Client: The target is a UPF0033 domain-containing protein from Azospirillum.

Target sequence: MEKRTRTGYSHMSPMGFPLNQCGAGAVPARELDVKGLHCPLPILRTRALLNGMESGEELVVHATDPASVIDFKHFCNTTDNALLSHETRPDEVHHTVFVYRIRRGG

Starting minibinder: QNLILADVTADIYDGDRRILRATRRMLVDLDRPNEPIDYARVPLADGRYARIWAFRDDNGRVDAISRLYGPDQQ

Backbone model:
């Protein structure tokens, strides 16, 4: 009698992601590649990944949509996730890549 | 493939300040979490507009995200 949607959205459960990347003093950040994607996908993919992370874990997001600069600031300002830094790097394929480091809140 | 038509309510922000709550009937793909099909346009009284995207989240719930557009937006 379970609803199909529960089964259909499949548990990208905590067991599908290794949280076992333990480093002394500095835990390696997880990476998310959303280059080439446009609003709202970079935010939606980031939300989804952060929801499966533990509080205090860090995520590095690579995006190319210029709208993402405002979107990630807003996302972090309106949730418990912290935008630790962001930077811009040149890229041969996309011209500009925006790189965001976010700490999972909660 | 597994589409529903849902009444979707979204908050619209100017910066971090919520300025409007809007509801639109929107298609949602239940087989593709976090994948909006399209957006709805919400005109504002001041000549700006917002877009609302609806999607199924990882928990199977319908949720929404919005973005404000206009001369004052980056």
């Amino acid at each position: 009698m379970e609803k199909r949607t529960r089964t259909g959205y499949s548990h990208m459960s905590p067991m599908g992601f290794p949280l076992n990347q333990c480093g002394a003093g500095a835990v390696p950040a997880r990476e998310l590649d959303v280059k080439g994607l446009h609003c709202p996908l970079p935010i939606l993919r980031t939300r989804a990944l952060l929801n499966g992370m533990e509080s205090g874990e860090e995520l590095v997001v690579h995006a190319t949509d210029p709208a993402s600069v405002i979107d990630f600031k807003h996302f972090c300002n309106t949730t418990d996730n912290a935008l630790l830094s962001h930077e811009t790097r040149p890229d041969e394929v996309h011209h500009t890549v925006f790189v965001y480091r976010i700490r999972r809140g909660g | 493939q597994n589409l529903i038509l849902a009444d979707v309510t979204a908050d619209i922000y100017d910066g971090d300040r919520r300025i409007l709550r809007a509801t639109r009937r929107m298609l949602v793909d239940l087989d593709r979490p976090n994948e909006p099909i399209d957006y709805a346009r919400v005109p504002l009284a001041d000549g700006r507009y917002a877009r609302i995207w609806a999607f199924r989240d990882d928990n199977g719930r319908v949720d929404a995200i919005s973005r404000l557009y206009g001369p004052d937006q980056q």

Consultant: The structures and every change in binding are computed predictions, unconfirmed by measurement.

Client: With the starting binder as the reference, the first swap is D72→N, at a loop residue with no steady target contact. Is this variant a stronger binder?

Consultant: No, it is predicted to bind about as well. The pose shifts, but N72 makes no lasting contact either, so the lost charge probably matters little. We keep D72.

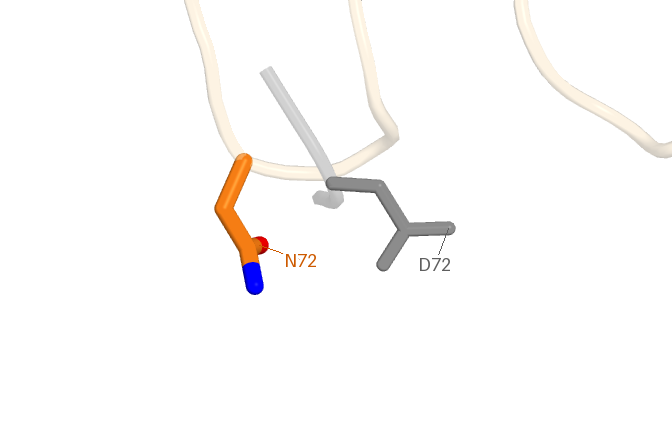
The binder's D72→N swap, with the old side chain gray and the new one orange; target residues, blue in close-ups, are too distant to appear here. In every panel, a dashed line is a polar contact in that particular model; only those that persist from model to model count as bonds in the text.

Client: Next come P36→V, W53→Y, I65→F and Q73→R together. P36 rests on target L44, W53 on target C39 and P40, and I65 on target P40, I43 and L44; Q73 has no steady partner. Would this variant outcompete the reference?

Consultant: No, it is expected to lose by a wide margin, and it cannot be placed reliably on the target. Reshaping three residues that meet one hydrophobic patch may spoil the fit, though no single swap can be blamed. None is kept.

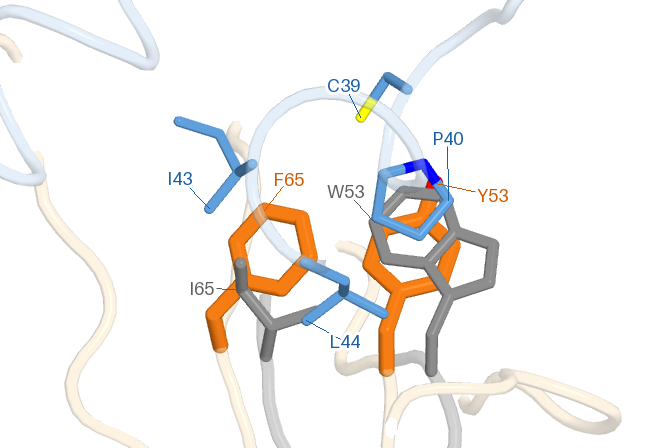
Binder swaps I65→F and W53→Y beside target C39, P40, I43 and L44.

Client: Binder loop residue E35 forms a salt bridge with target R45. Up, down or flat: binding after E35→K?

Consultant: Far down, in the prediction, and no trustworthy pose emerges. Lysine puts a positive charge opposite the arginine, likely turning attraction into repulsion. E35 stays.

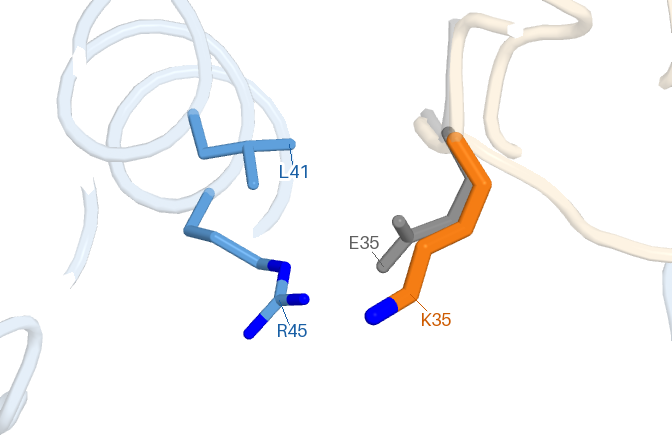
The E35→K variant laid onto the reference pose, with target L41 and R45.

Client: R67, on the binder's fifth strand, lies against target A67 and forms a salt bridge with target D71. Claim: the R67→E variant and the reference bind about equally. True or false?

Consultant: False; predicted binding is far worse, with no dependable placement. Glutamate cannot keep that salt bridge and would probably repel the target's aspartate, so we retain R67.

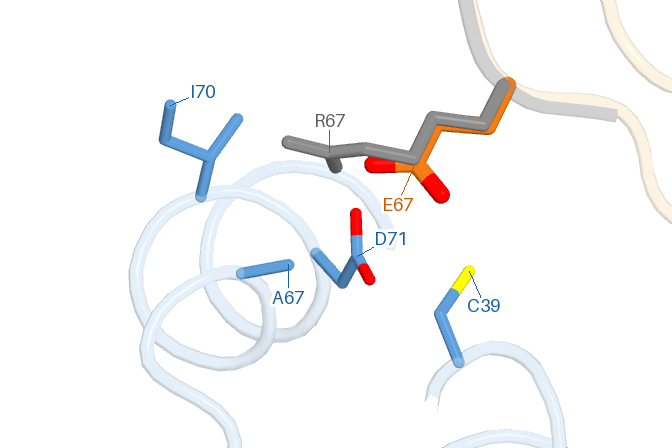
The R67→E variant laid onto the reference pose, near target C39, A67, I70 and D71.

Client: Binder loop residue N34 only grazes target L41, L44 and A48. Is the N34→E variant worse at binding than the reference?

Consultant: Yes, it is predicted to be worse, and its position on the target becomes uncertain. A longer, charged side chain may sit poorly beside those nonpolar residues. The swap is dropped.

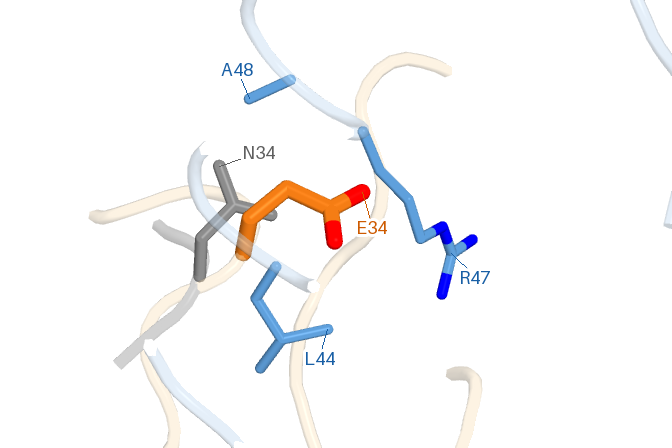
Binder swap N34→E with target L44, R47 and A48.

Client: Q74, at the binder's tail end, has no steady contact with the target. Does Q74→N make a stronger binder?

Consultant: No, modelled binding is about the same. The pose moves, but N74 also finds no partner, so shortening this amide seems unimportant. The reference is unchanged.

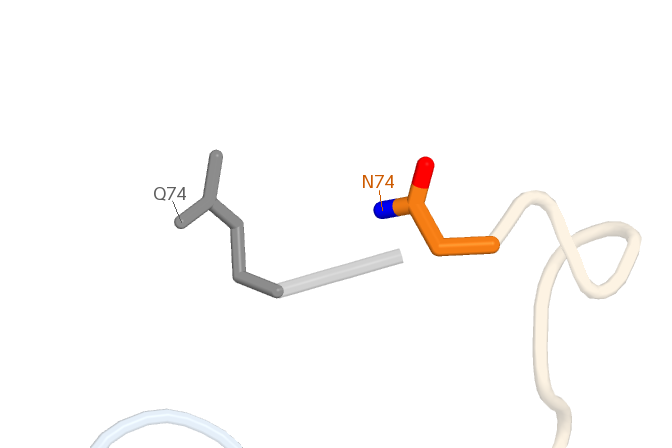
Binder swap Q74→N, with no target residue near enough to draw.

Client: L30 sits in a binder loop, also without a stable target contact. Would the L30→Y variant outcompete the reference?

Consultant: Yes, the prediction is that it would, and it becomes the reference. Y30 makes no steady contact itself, but the pose shifts and binder D16 now nestles against target T78. The benefit may be indirect, perhaps through how the larger, more polar tyrosine settles its loop.

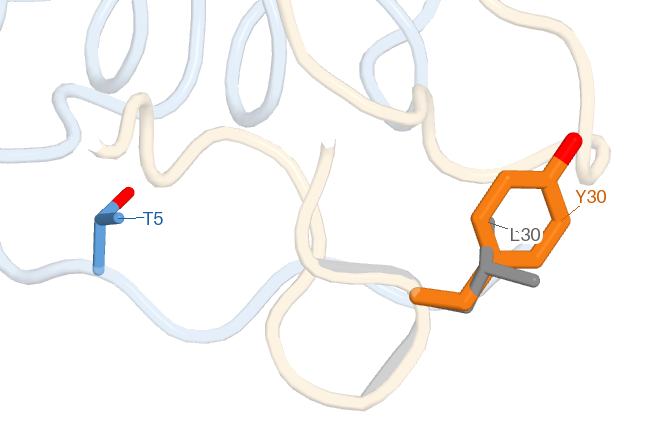
Binder swap L30→Y with target T5.

Client: In this reference, binder R67 touches target C39 and still pairs with target D71. Is binding up, down or flat after R67→N?

Consultant: Sharply down, as computed, and there is no reliable pose. Asparagine is short and neutral, so repulsion alone cannot explain both results at this position. Losing arginine's reach and salt bridge is the likelier common cause. R67 stays.

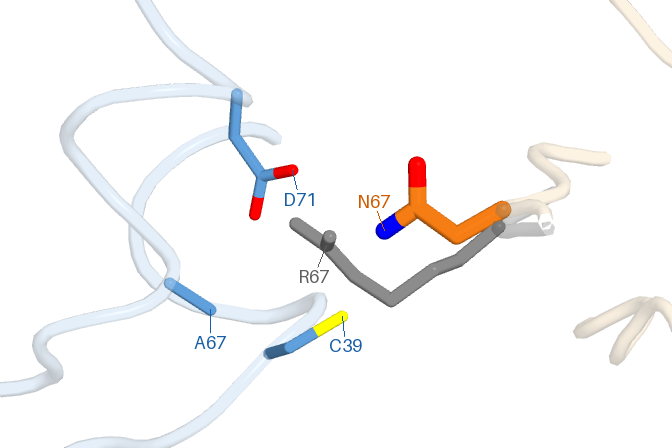
The R67→N variant laid onto the reference pose, with target C39, A67 and D71.

Client: Binder loop residue I37 has no lasting target contact. True or false: the I37→V variant binds about as well as the reference?

Consultant: False; it is predicted to bind better. The pose shifts, yet the slightly smaller valine has no steady partner either, so the contacts don't explain the gain. V37 joins Y30 in the reference.

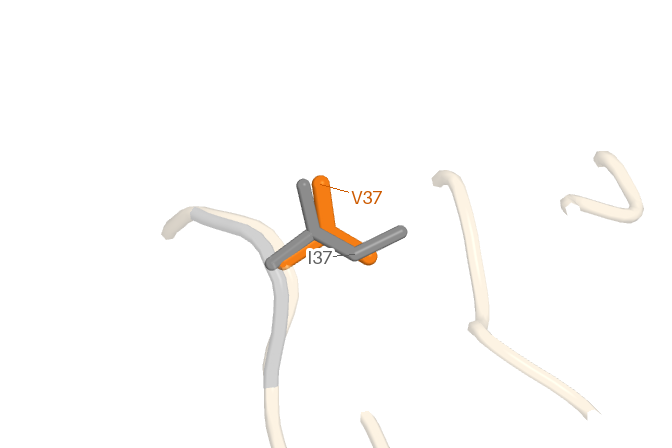
Binder swap I37→V, with no target residue within drawing range.

Client: Now take Y13→I, R32→K, E35→I and W53→F. Y13 leans on target H74, E35 pairs with target R45, and W53 covers target C39 and P40, while R32 has no steady contact. Is this variant worse than the reference?

Consultant: Yes, far worse by prediction, with no convincing bound arrangement. Isoleucine cannot replace E35's salt bridge, and the smaller side chains at 13 and 53 may give up packing. Their separate effects are unknown, and all four swaps are discarded.

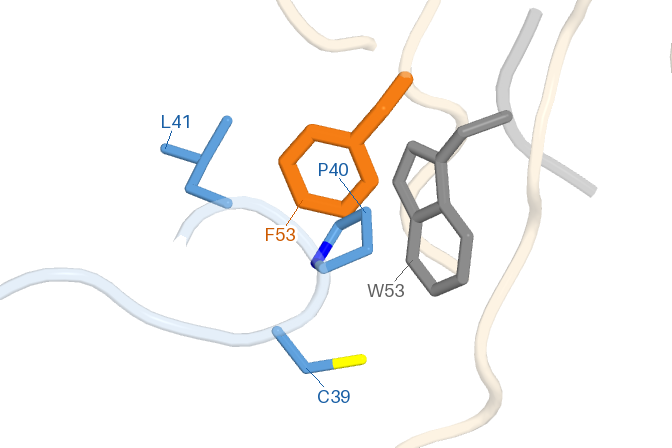
Binder swap W53→F beside target C39, P40 and L41.

Client: Another variant combines L5→D, P36→V, W53→Y and Y69→H. P36 meets target L44 and W53 meets target C39 and P40; the binder's strand residues L5 and Y69 make no steady target contact. Is it a stronger binder?

Consultant: No, it is expected to be much weaker, and its placement is unresolved. P36→V and W53→Y now appear together in two heavy losses, which casts suspicion on them without isolating either. Aspartate could also unsettle the binder's first strand. The reference stands.

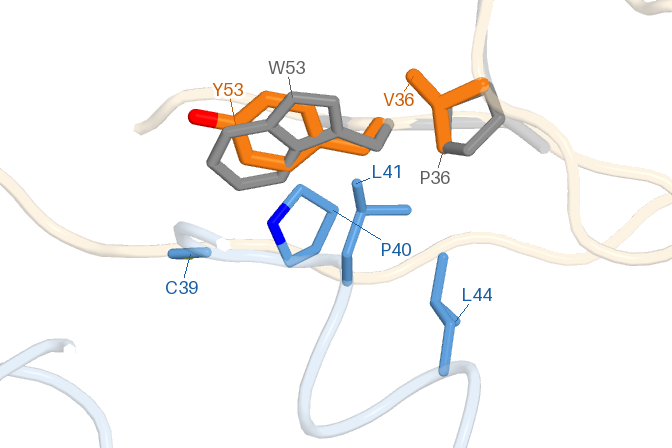
Binder swaps W53→Y and P36→V laid onto the reference pose, with target C39, P40, L41 and L44.

Client: G70 lies in a binder loop and has no regular contact with the target. Would the G70→L variant outcompete the reference?

Consultant: Plausibly not; they look evenly matched in the prediction. The pose shifts, but leucine finds nothing steady to touch on the target, which may be why the added bulk brings no gain. We keep G70.

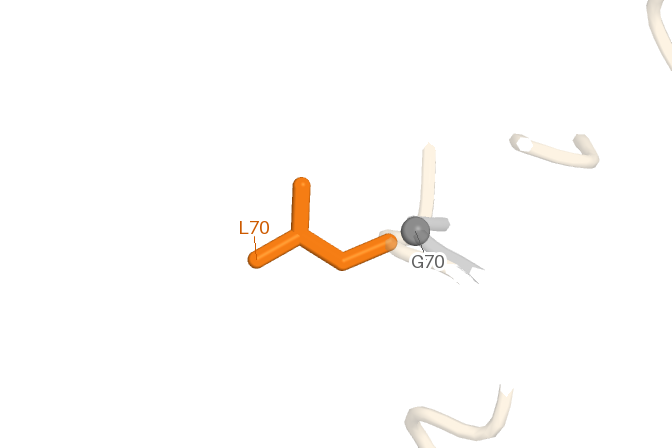
Binder swap G70→L, with no target residue close enough to show.

Client: Consider L27→P, Y30→L, N34→D and R56→A. N34 brushes target L41, L44 and A48, and the other three have no steady target contact. Up, down or flat?

Consultant: Predicted binding goes far down. D34 gains a salt bridge to target R47 while the other new residues stay without partners, but the pose shifts and binder D16 loses its hydrogen bond to target H74. That loss may contribute, as may undoing the helpful L30→Y swap. A new salt bridge does not guarantee a better design, and nothing here carries forward.

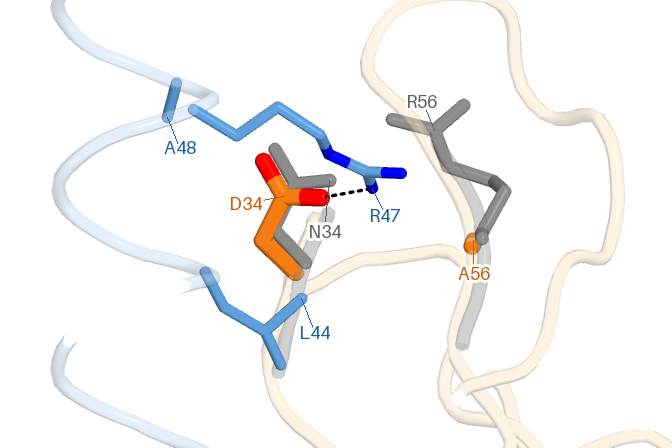
Binder swaps N34→D and R56→A with target L44, R47 and A48.

Client: Back to binder D72, which has no steady target partner. Claim: the D72→R variant and the reference bind about equally. True or false?

Consultant: False; the variant is modelled as binding worse. The pose shifts and R72 makes no lasting contact, so the contacts offer no explanation. Since neutral asparagine is tolerated here, arginine's positive charge or size may be the problem. D72 remains.

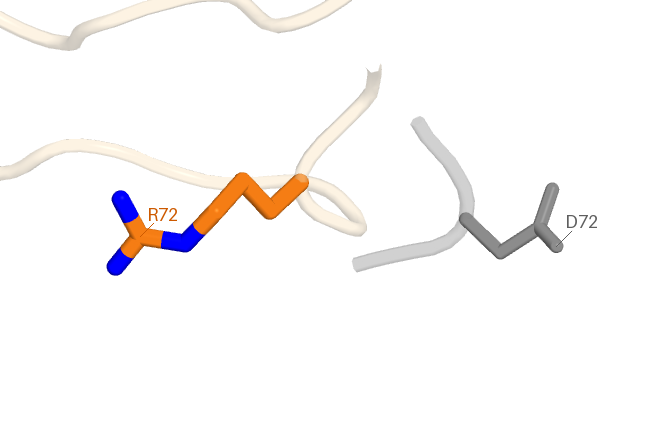
Binder swap D72→R, with no target residue near enough to appear.

Client: D63, on the binder's fifth strand, forms a salt bridge with target R47. Is the D63→Y variant worse at binding than the reference?

Consultant: Yes, it is predicted to be far worse, and no clear pose is found. Tyrosine removes the negative charge that suits the arginine, and its ring may crowd the site. We keep D63.

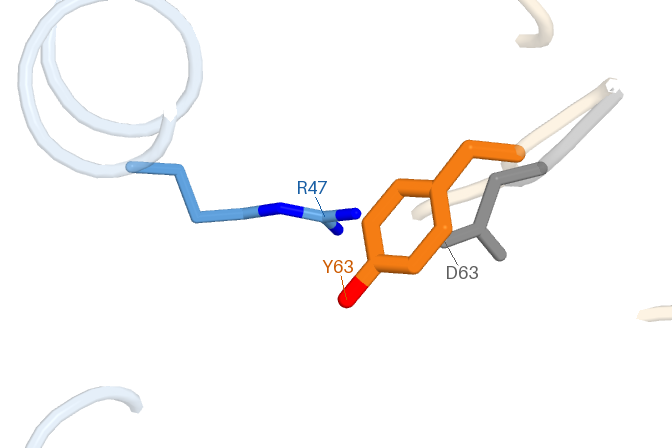
The D63→Y variant laid onto the reference pose, with target R47.

Client: What about D11→I, R25→T, L27→P and G60→Y? All four are binder strand positions without steady target contacts. Is this variant a stronger binder?

Consultant: Yes, it is predicted to be stronger, and all four swaps enter the reference. The pose shifts, but none of the new residues holds a target contact, so the cause is unclear. Isoleucine, threonine and tyrosine generally suit strands and might firm up the sheet, although proline usually does not. No single swap can take the credit.

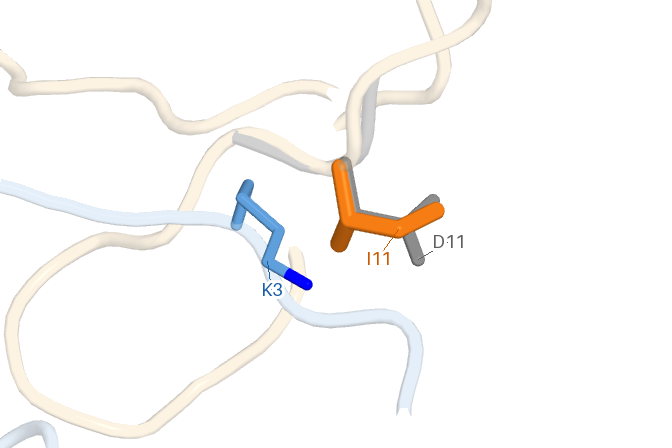
Binder swap D11→I with target K3.

Client: Which design is best overall?

Consultant: This latest reference, which is predicted to bind far better than the start and has a confidently modelled interface. It carries D11→I, R25→T, L27→P, L30→Y, I37→V and G60→Y.

Final sequence: QNLILADVTAIIYDGDRRILRATRTMPVDYDRPNEPVDYARVPLADGRYARIWAFRDDNYRVDAISRLYGPDQQ

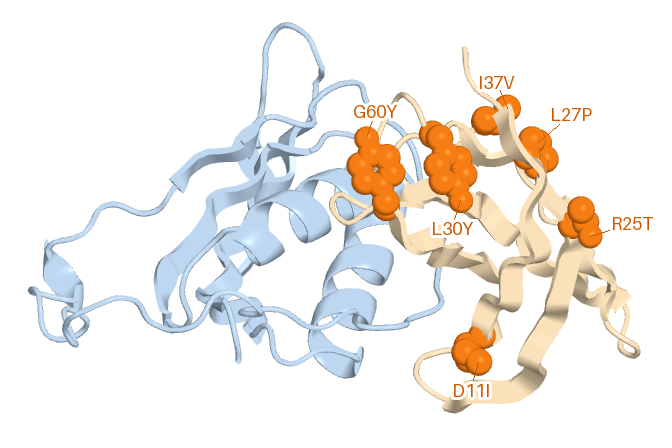
The whole final complex, with the target pale blue, the binder pale orange and side chains that differ from the start as orange spheres.

Client: So what does this target want from a binder?

Consultant: The predictions favor nonpolar packing supported by matched charges. Aromatic binder residues supply much of the packing, with W53 on target C39 and P40, and F55 on target L44 and R47. The binder's smaller P36 meets target L44, and its I65 meets target P40, I43 and L44. For charge, they favor acidic side chains at binder 35 and 63, facing target R45 and R47, and arginine at binder 67, reaching target D71. Elsewhere, the binder's aromatic Y13 lies against target K3 and H74, its G15 backbone hydrogen-bonds to target H74, and its polar D16 hydrogen-bonds to target H74 and N77.

The predictions argue against reversing or removing those three charges, changing several packing residues at once, or placing glutamate at binder 34 or arginine at binder 72. Every predicted gain comes from positions without steady target contacts, so they favor preserving the contact residues and varying the loops and strands around them.